Scientist: The target is a DUF4325 domain-containing protein from Gammaproteobacteria, possibly just one domain of it, and the binder is a nanobody.

Target sequence: MKINIGAEFSVDPAGRYYSDGDASGEAFREEYLLPALRKLEKGEKLTIILDDGIESYGSSFLSEAFGGIVKHGYFDSKTLLNLIEIKFSNEEFAFFKDRIITYVNESKFNSEKYTRSSQ

Starting nanobody: QVQLQESGGGLVQAGGSLKLSCTASGLNEDFVIMGWFRQIARKKREFVASIVLLVGKTNYLDSVKGRFIISRDDAKNTLYLQMNSLKPEDTAVYYCAAATNVRYMKDLSSETYWGQGTQVTVSS

Backbone model:
């Protein structure tokens, strides 16, 4: 299973919440990332393509999209990292992969109830 | 080779319903979105509805929200458009579309793959 962020979601992912825009980390998590994770079959991984038409990622986007999975109690850090594979052709994007892993590992499992941000 | 074939068009009275189908073949794993456009005589094609193939996220033209429902049968590789509460202004040729990037679905891109179209005529 594959999500290509640039092809399927946005070439300009930015912001943390829906109130920041339609390309925010909350929007990506709730509408793309979480539904895809829930569709995975046993033993299957979700491949996430970072670099198709995207120049960079902000910390708010990555933290809310990926860290938010753990923070809101959908999956713990170890489970989430075993379910996803971060891929890119441009080696400069290794930095953003490392940030994703960091934000997932720093998030406290189920530490915050999810309530959709106002828009 | 990508092939899209629409069916289900026809003549219907205002207030009536039609269900359009689009059978797709040759879509590889790079295709991410399908949708419906329509072309009213002497106008450019306009977006009607889309569905992201992986997650099922839908978008609709404001004037059809609540009346039209896009859906997909993955097992049959078939896209549907259920059109309810039809109005004379819905009269158009309806086209099935597929693309490898969501941006091609909104901006009427040359990168979009098209069917041949099916005529929908709504009489008053």
């Amino acid at each position: 299973m594959k999500i290509n962020i640039g092809a399927e979601f946005s070439v300009d992912p930015a912001g943390r919440y829906y109130s920041d825009g339609d390309a925010s980390g909350e929007a990506f998590r709730e509408e793309y990332l979480l539904p895809a994770l829930r569709k995975l079959e046993k033993g299957e991984k979700l491949t996430i393509i970072l670099d198709d038409g995207i120049e960079s990622y902000g910390s708010s986007f990555l933290s809310e999209a990926f860290g938010g999975i753990v923070k809101h109690g959908y999956f713990d850090s170890k489970t989430l990292l075993n379910l996803i594979e971060i891929k890119f052709s441009n080696e400069e994007f290794a930095f953003f992969k490392d940030r994703i892993i960091t934000y997932v590992n720093e998030s406290k499992f189920n530490s915050e109830k999810y309530t959709r941000s106002s828009q | 080779q990508v092939q899209l074939q629409e069916s289900g068009g026809g003549l219907v009275q205002a207030g009536g319903s039609l269900k359009l189908s689009c059978t797709a073949s040759g879509l590889n794993e790079d295709f991410v979105i399908m949708g419906w456009f329509r072309q009213i005589a002497r106008k450019k094609r306009e977006f009607v509805a889309s569905i992201v193939l992986l997650v099922g996220k839908t978008n609709y033209l404001d004037s059809v929200k609540g009346r039209f429902i896009i859906s997909r049968d993955d097992a049959k590789n078939t896209l549907y458009l259920q059109m309810n509460s039809l109005k004379p202004e819905d009269t158009a040729v309806y086209y099935c579309a597929a693309a490898t990037n969501v941006r091609y679905m909104k901006d009427l891109s040359s990168e979009t793959y098209w069917g041949q179209g099916t005529q929908v005529t709504v009489s008053s």

Where is the binding site?

Colleague: It spans the target's N-terminal strand, M1 to I3, and helical stretches around A7 and E8 and from E31 to K39. The nanobody's CDR1 lies by K2 and E8, CDR2 covers the strand and the later helix, and CDR3 meets A7 and E8. Numbering runs sequentially along each chain, without an antibody scheme. Every structure and effect on binding here is a prediction, presumably a reasonable guess, but not a measurement.

Scientist: We'll compare each variant with the reference, the best design so far. What about the nanobody substitutions D30→N in CDR1 and K57→R in CDR2?

Colleague: The pair is computed to be strongly unfavorable. In the reference, D30 forms a salt bridge with the target's K2, while K57 forms one with its E31 and leans on its Y32. The variant can't be placed reliably on the target, so neither substitution can be singled out.

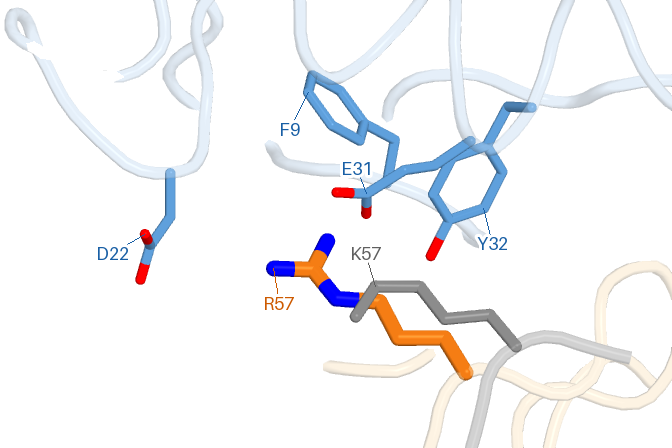
K57→R near target F9, D22, E31 and Y32, with the old side chain gray, the new one orange and target residues blue. In every panel, a dashed line is a polar contact in that particular model; the text goes by what most predictions agree on, which may be fewer bonds.

Scientist: What does E29→Q in CDR1 do?

Colleague: It is computed to be neutral, so the reference stays. E29 only grazes the target's K2, and glutamine makes no lasting contact. The negative charge there seems to contribute little.

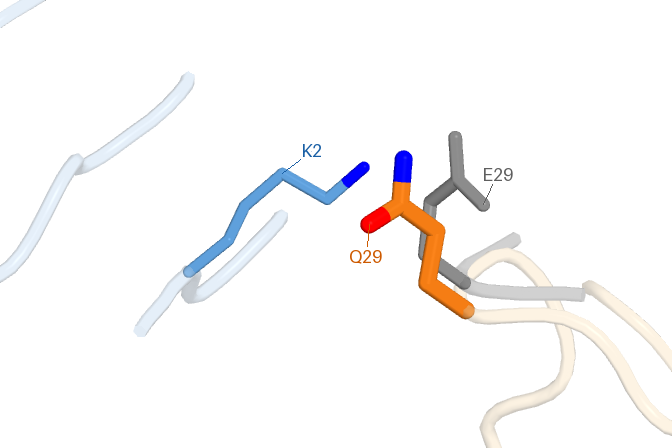
E29→Q beside target K2.

Scientist: And V52→K in CDR2 with V102→T in CDR3?

Colleague: That variant is computed to be very unfavorable, and its binding mode becomes uncertain. V52 normally rests against the target's Y32. V102 nestles against the target's A7 and E8, with a backbone-to-backbone hydrogen bond to A7. Both substitutions put polar groups into packing positions, and either could be responsible.

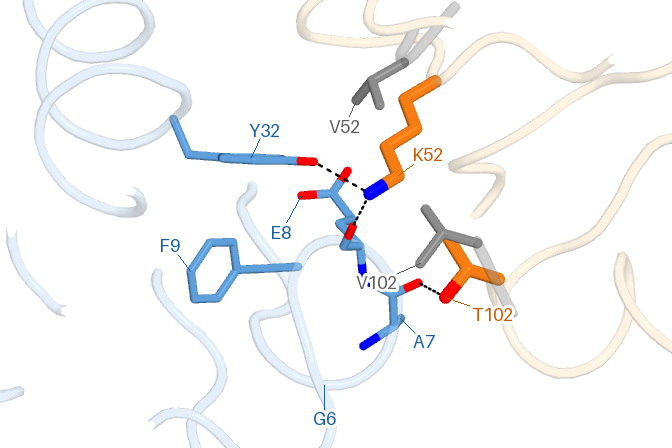
V52→K and V102→T with target A7, E8 and Y32.

Scientist: How about V52→Y alone?

Colleague: It too is computed to be strongly unfavorable, with no dependable placement. An aromatic ring could in principle stack with the target's Y32, but I infer that the space valine occupies can't hold such a large side chain.

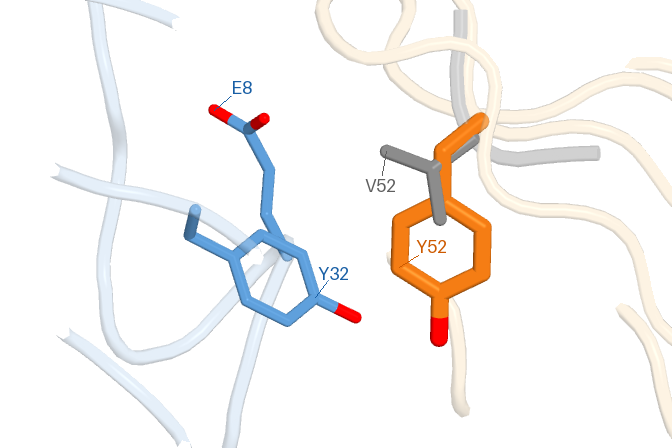
V52→Y near target E8 and Y32.

Scientist: What happens with V55→Y in CDR2 and R103→S in CDR3?

Colleague: Together they are computed to be highly unfavorable. V55 sits against the target's Y32 and P35, whereas R103 just brushes its V11. No convincing complex emerges. Crowding by tyrosine is plausible, though losing the arginine could matter too.

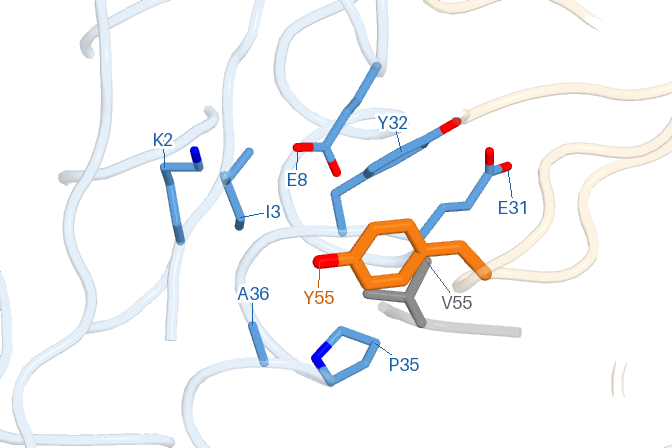
V55→Y among target I3, Y32, P35 and A36.

Scientist: Take D30→N with T112→V in CDR3.

Colleague: This combination is computed to be favorable and becomes the reference. N30 gives up the salt bridge and keeps only a faint contact with the target's K2, while position 112 has no consistent target contact as either residue. The contacts don't explain the gain, but that salt bridge appears dispensable.

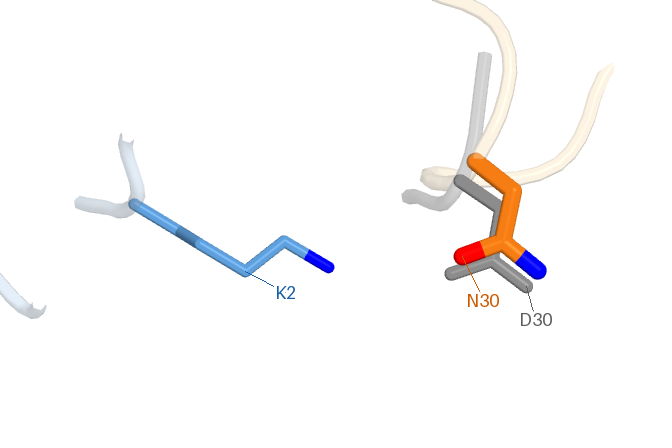
D30→N beside target K2.

Scientist: What about V32→N, L54→F and N101→H, one in each CDR?

Colleague: The set is computed to be strongly unfavorable. N32 still touches the target's E8. L54 lay against the target's M1 and I3; phenylalanine swaps I3 for A36 and retains the backbone hydrogen bond to K39. H101 keeps the contact with the target's A7 and adds a hydrogen bond to its D52. Elsewhere, R103 settles against the target's V11 and V55 loses its P35. The new contacts may not make up for disturbed CDR2 packing, but the substitutions can't be separated.

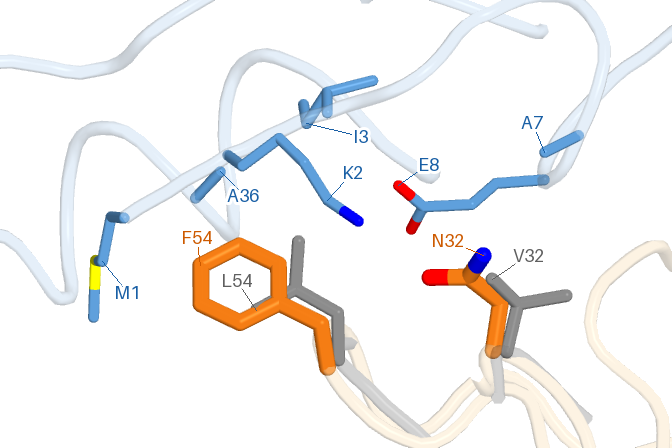
L54→F and V32→N with target M1, I3, E8 and A36.

Scientist: And K57→R alone on this reference?

Colleague: Here it is computed to be very unfavorable. Lysine touches the target's E31 and Y32 and pairs its charge with E31; with arginine, the nanobody's position is uncertain. The charge is conserved, so perhaps the broader guanidinium group fits poorly with CDR2 as it stands.

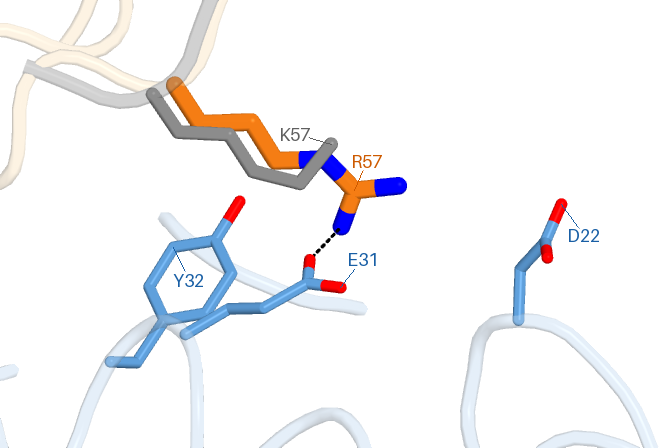
K57→R near target D22, E31 and Y32.

Scientist: What comes of V52→P and L54→N in CDR2, plus M105→L in CDR3?

Colleague: They are computed to be favorable, and all three enter the reference. P52 lets go of the target's Y32. N54 trades leucine's hydrophobic contacts for hydrogen bonds to the target's E8 and K2 backbone, keeping its own backbone bond to K39. Position 105 stays off the interface.

Nearby, V55 gains the target's I3 and A36, G56 forms a backbone-to-backbone hydrogen bond with its E31, and K57 leaves its Y32. Proline restricts the backbone and may help reseat the loop, although no substitution is tested alone.

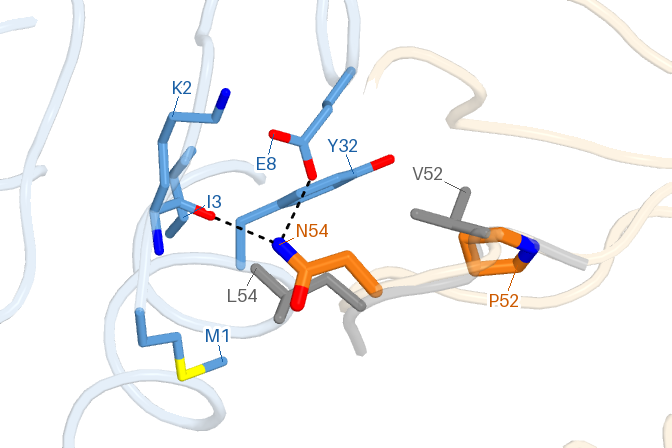
L54→N and V52→P with target K2, I3, E8 and Y32.

Scientist: How does V55→L fare?

Colleague: It is computed to be unfavorable. Valine fits among the target's I3, Y32, P35, A36 and K39. Leucine reaches M1 but loses K39, and neighboring N54 loses its backbone bond to K39. The longer side chain probably nudges the loop out of this mostly hydrophobic patch.

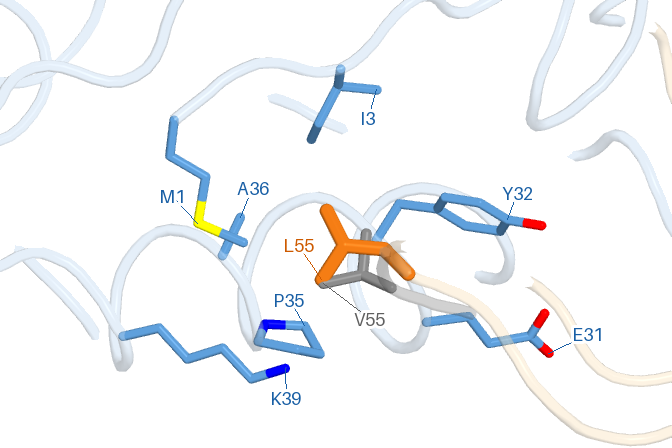
V55→L among target M1, I3, Y32, P35, A36 and K39.

Scientist: What about V32→T and N54→V, with T100→Q in CDR3?

Colleague: The result is computed to be strongly unfavorable. T32 touches the target's A7 as well as E8, and position 100 only skims A7 either way. Valine at 54 keeps the backbone bond to the target's K39, but its side chain can't hydrogen bond to K2 or E8. That loss is a plausible cause, though it isn't isolated.

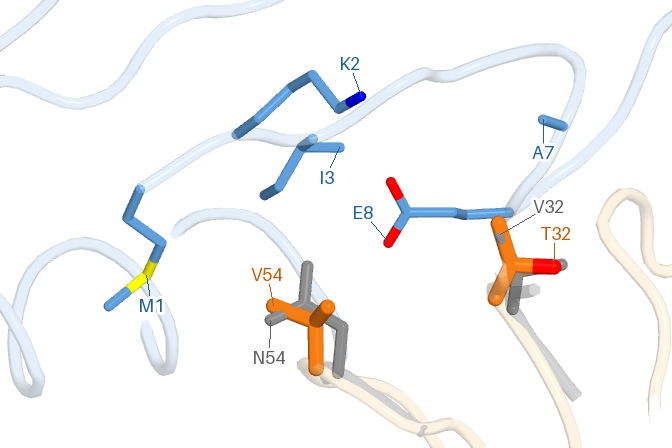
N54→V and V32→T with target K2, I3, A7 and E8.

Scientist: And V32→I with G56→R?

Colleague: This pair is computed to be highly unfavorable, leaving no trustworthy arrangement. V32 had been against the target's E8, and G56 bonded to the backbone of its E31. Glycine permits close approach and backbone angles that arginine disfavors, but isoleucine's extra bulk could also be at fault.

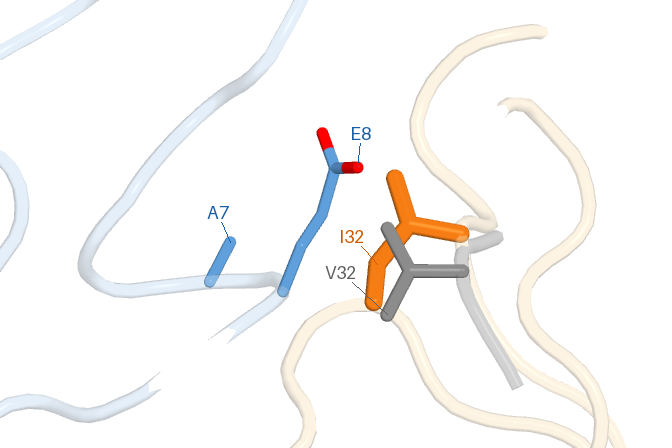
V32→I beside target A7 and E8.

Scientist: What does N101→P do?

Colleague: Proline there is computed to be strongly unfavorable. N101 lies against the target's A7, and the variant has no well-defined complex. The ring may distort CDR3 just where V102 needs to meet the backbone of A7.

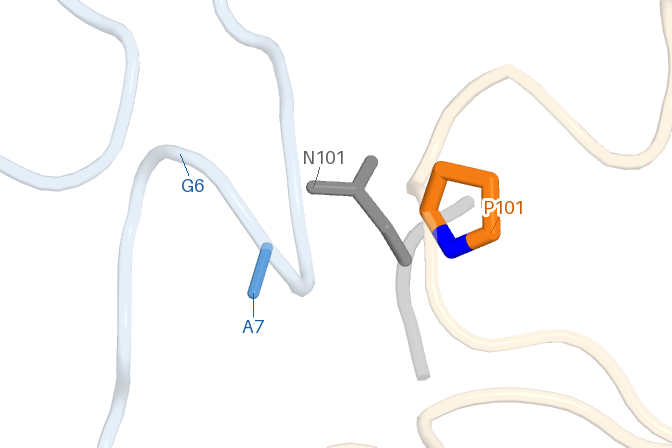
N101→P beside target G6 and A7.

Scientist: How about K57→R on the current reference?

Colleague: Now it is computed to be favorable, and it is carried forward. Arginine keeps lysine's salt bridge and packing with the target's E31, and also reaches its D22, lying against it and hydrogen bonding to its backbone. R57's own backbone bonds to the target's Y32. Meanwhile, N54 exchanges its earlier hydrogen bonds for a side-chain bond to the target's K39.

The same substitution was strongly unfavorable before P52, N54 and L105 arrived. I infer that the reseated CDR2 lets the guanidinium group use its reach.

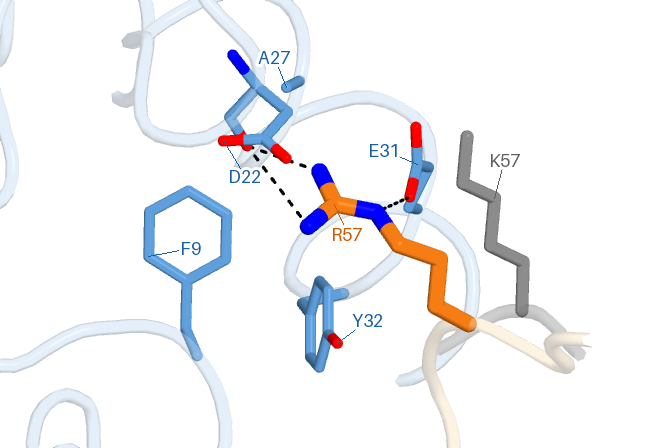
K57→R with target D22, A27, E31 and Y32.

Scientist: And N101→I?

Colleague: That is computed to be unfavorable. Isoleucine still contacts the target's A7, and N54 regains its backbone bond to K39, but V102 no longer rests against A7. The branched side chain may displace its neighbor.

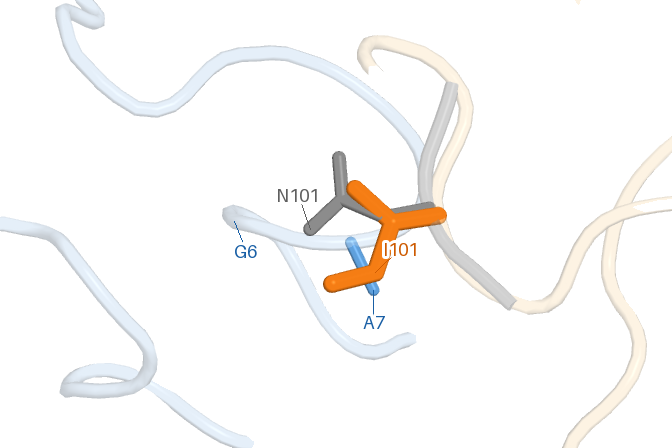
N101→I beside target G6 and A7.

Scientist: Which design is best overall?

Colleague: The one carrying D30→N, V52→P, L54→N, K57→R, M105→L and T112→V. It is computed to be far more favorable than the start, with a confidently predicted interface.

Its sequence: QVQLQESGGGLVQAGGSLKLSCTASGLNENFVIMGWFRQIARKKREFVASIPLNVGRTNYLDSVKGRFIISRDDAKNTLYLQMNSLKPEDTAVYYCAAATNVRYLKDLSSEVYWGQGTQVTVSS

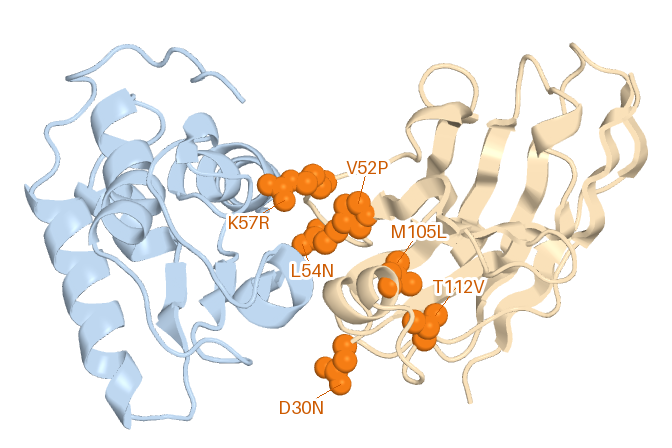
The final complex, with the target pale blue, the nanobody pale orange and side chains that differ from the start as orange spheres.

Scientist: So what does this target want from a binder?

Colleague: The predictions favor an interface centered on CDR2. That means a compact valine at 55 against the target's I3, Y32, P35 and A36, a polar asparagine at 54 bonding to K39, and glycine at 56 meeting the E31 backbone. Arginine at 57 engages the target's D22, E31 and Y32, but is favored only once P52, N54 and L105 are present. The nanobody's V32, N101 and V102 cover the target's A7 and E8, with V102 supplying a backbone hydrogen bond.

The predictions argue against tyrosine at 52, larger side chains at 55, and proline or isoleucine at 101. Replacing the nanobody's V32, G56 or V102, or putting phenylalanine or valine at 54, also looks risky, though those substitutions appear only in combinations. Negative charges at 29 and 30, near the target's K2, seem optional.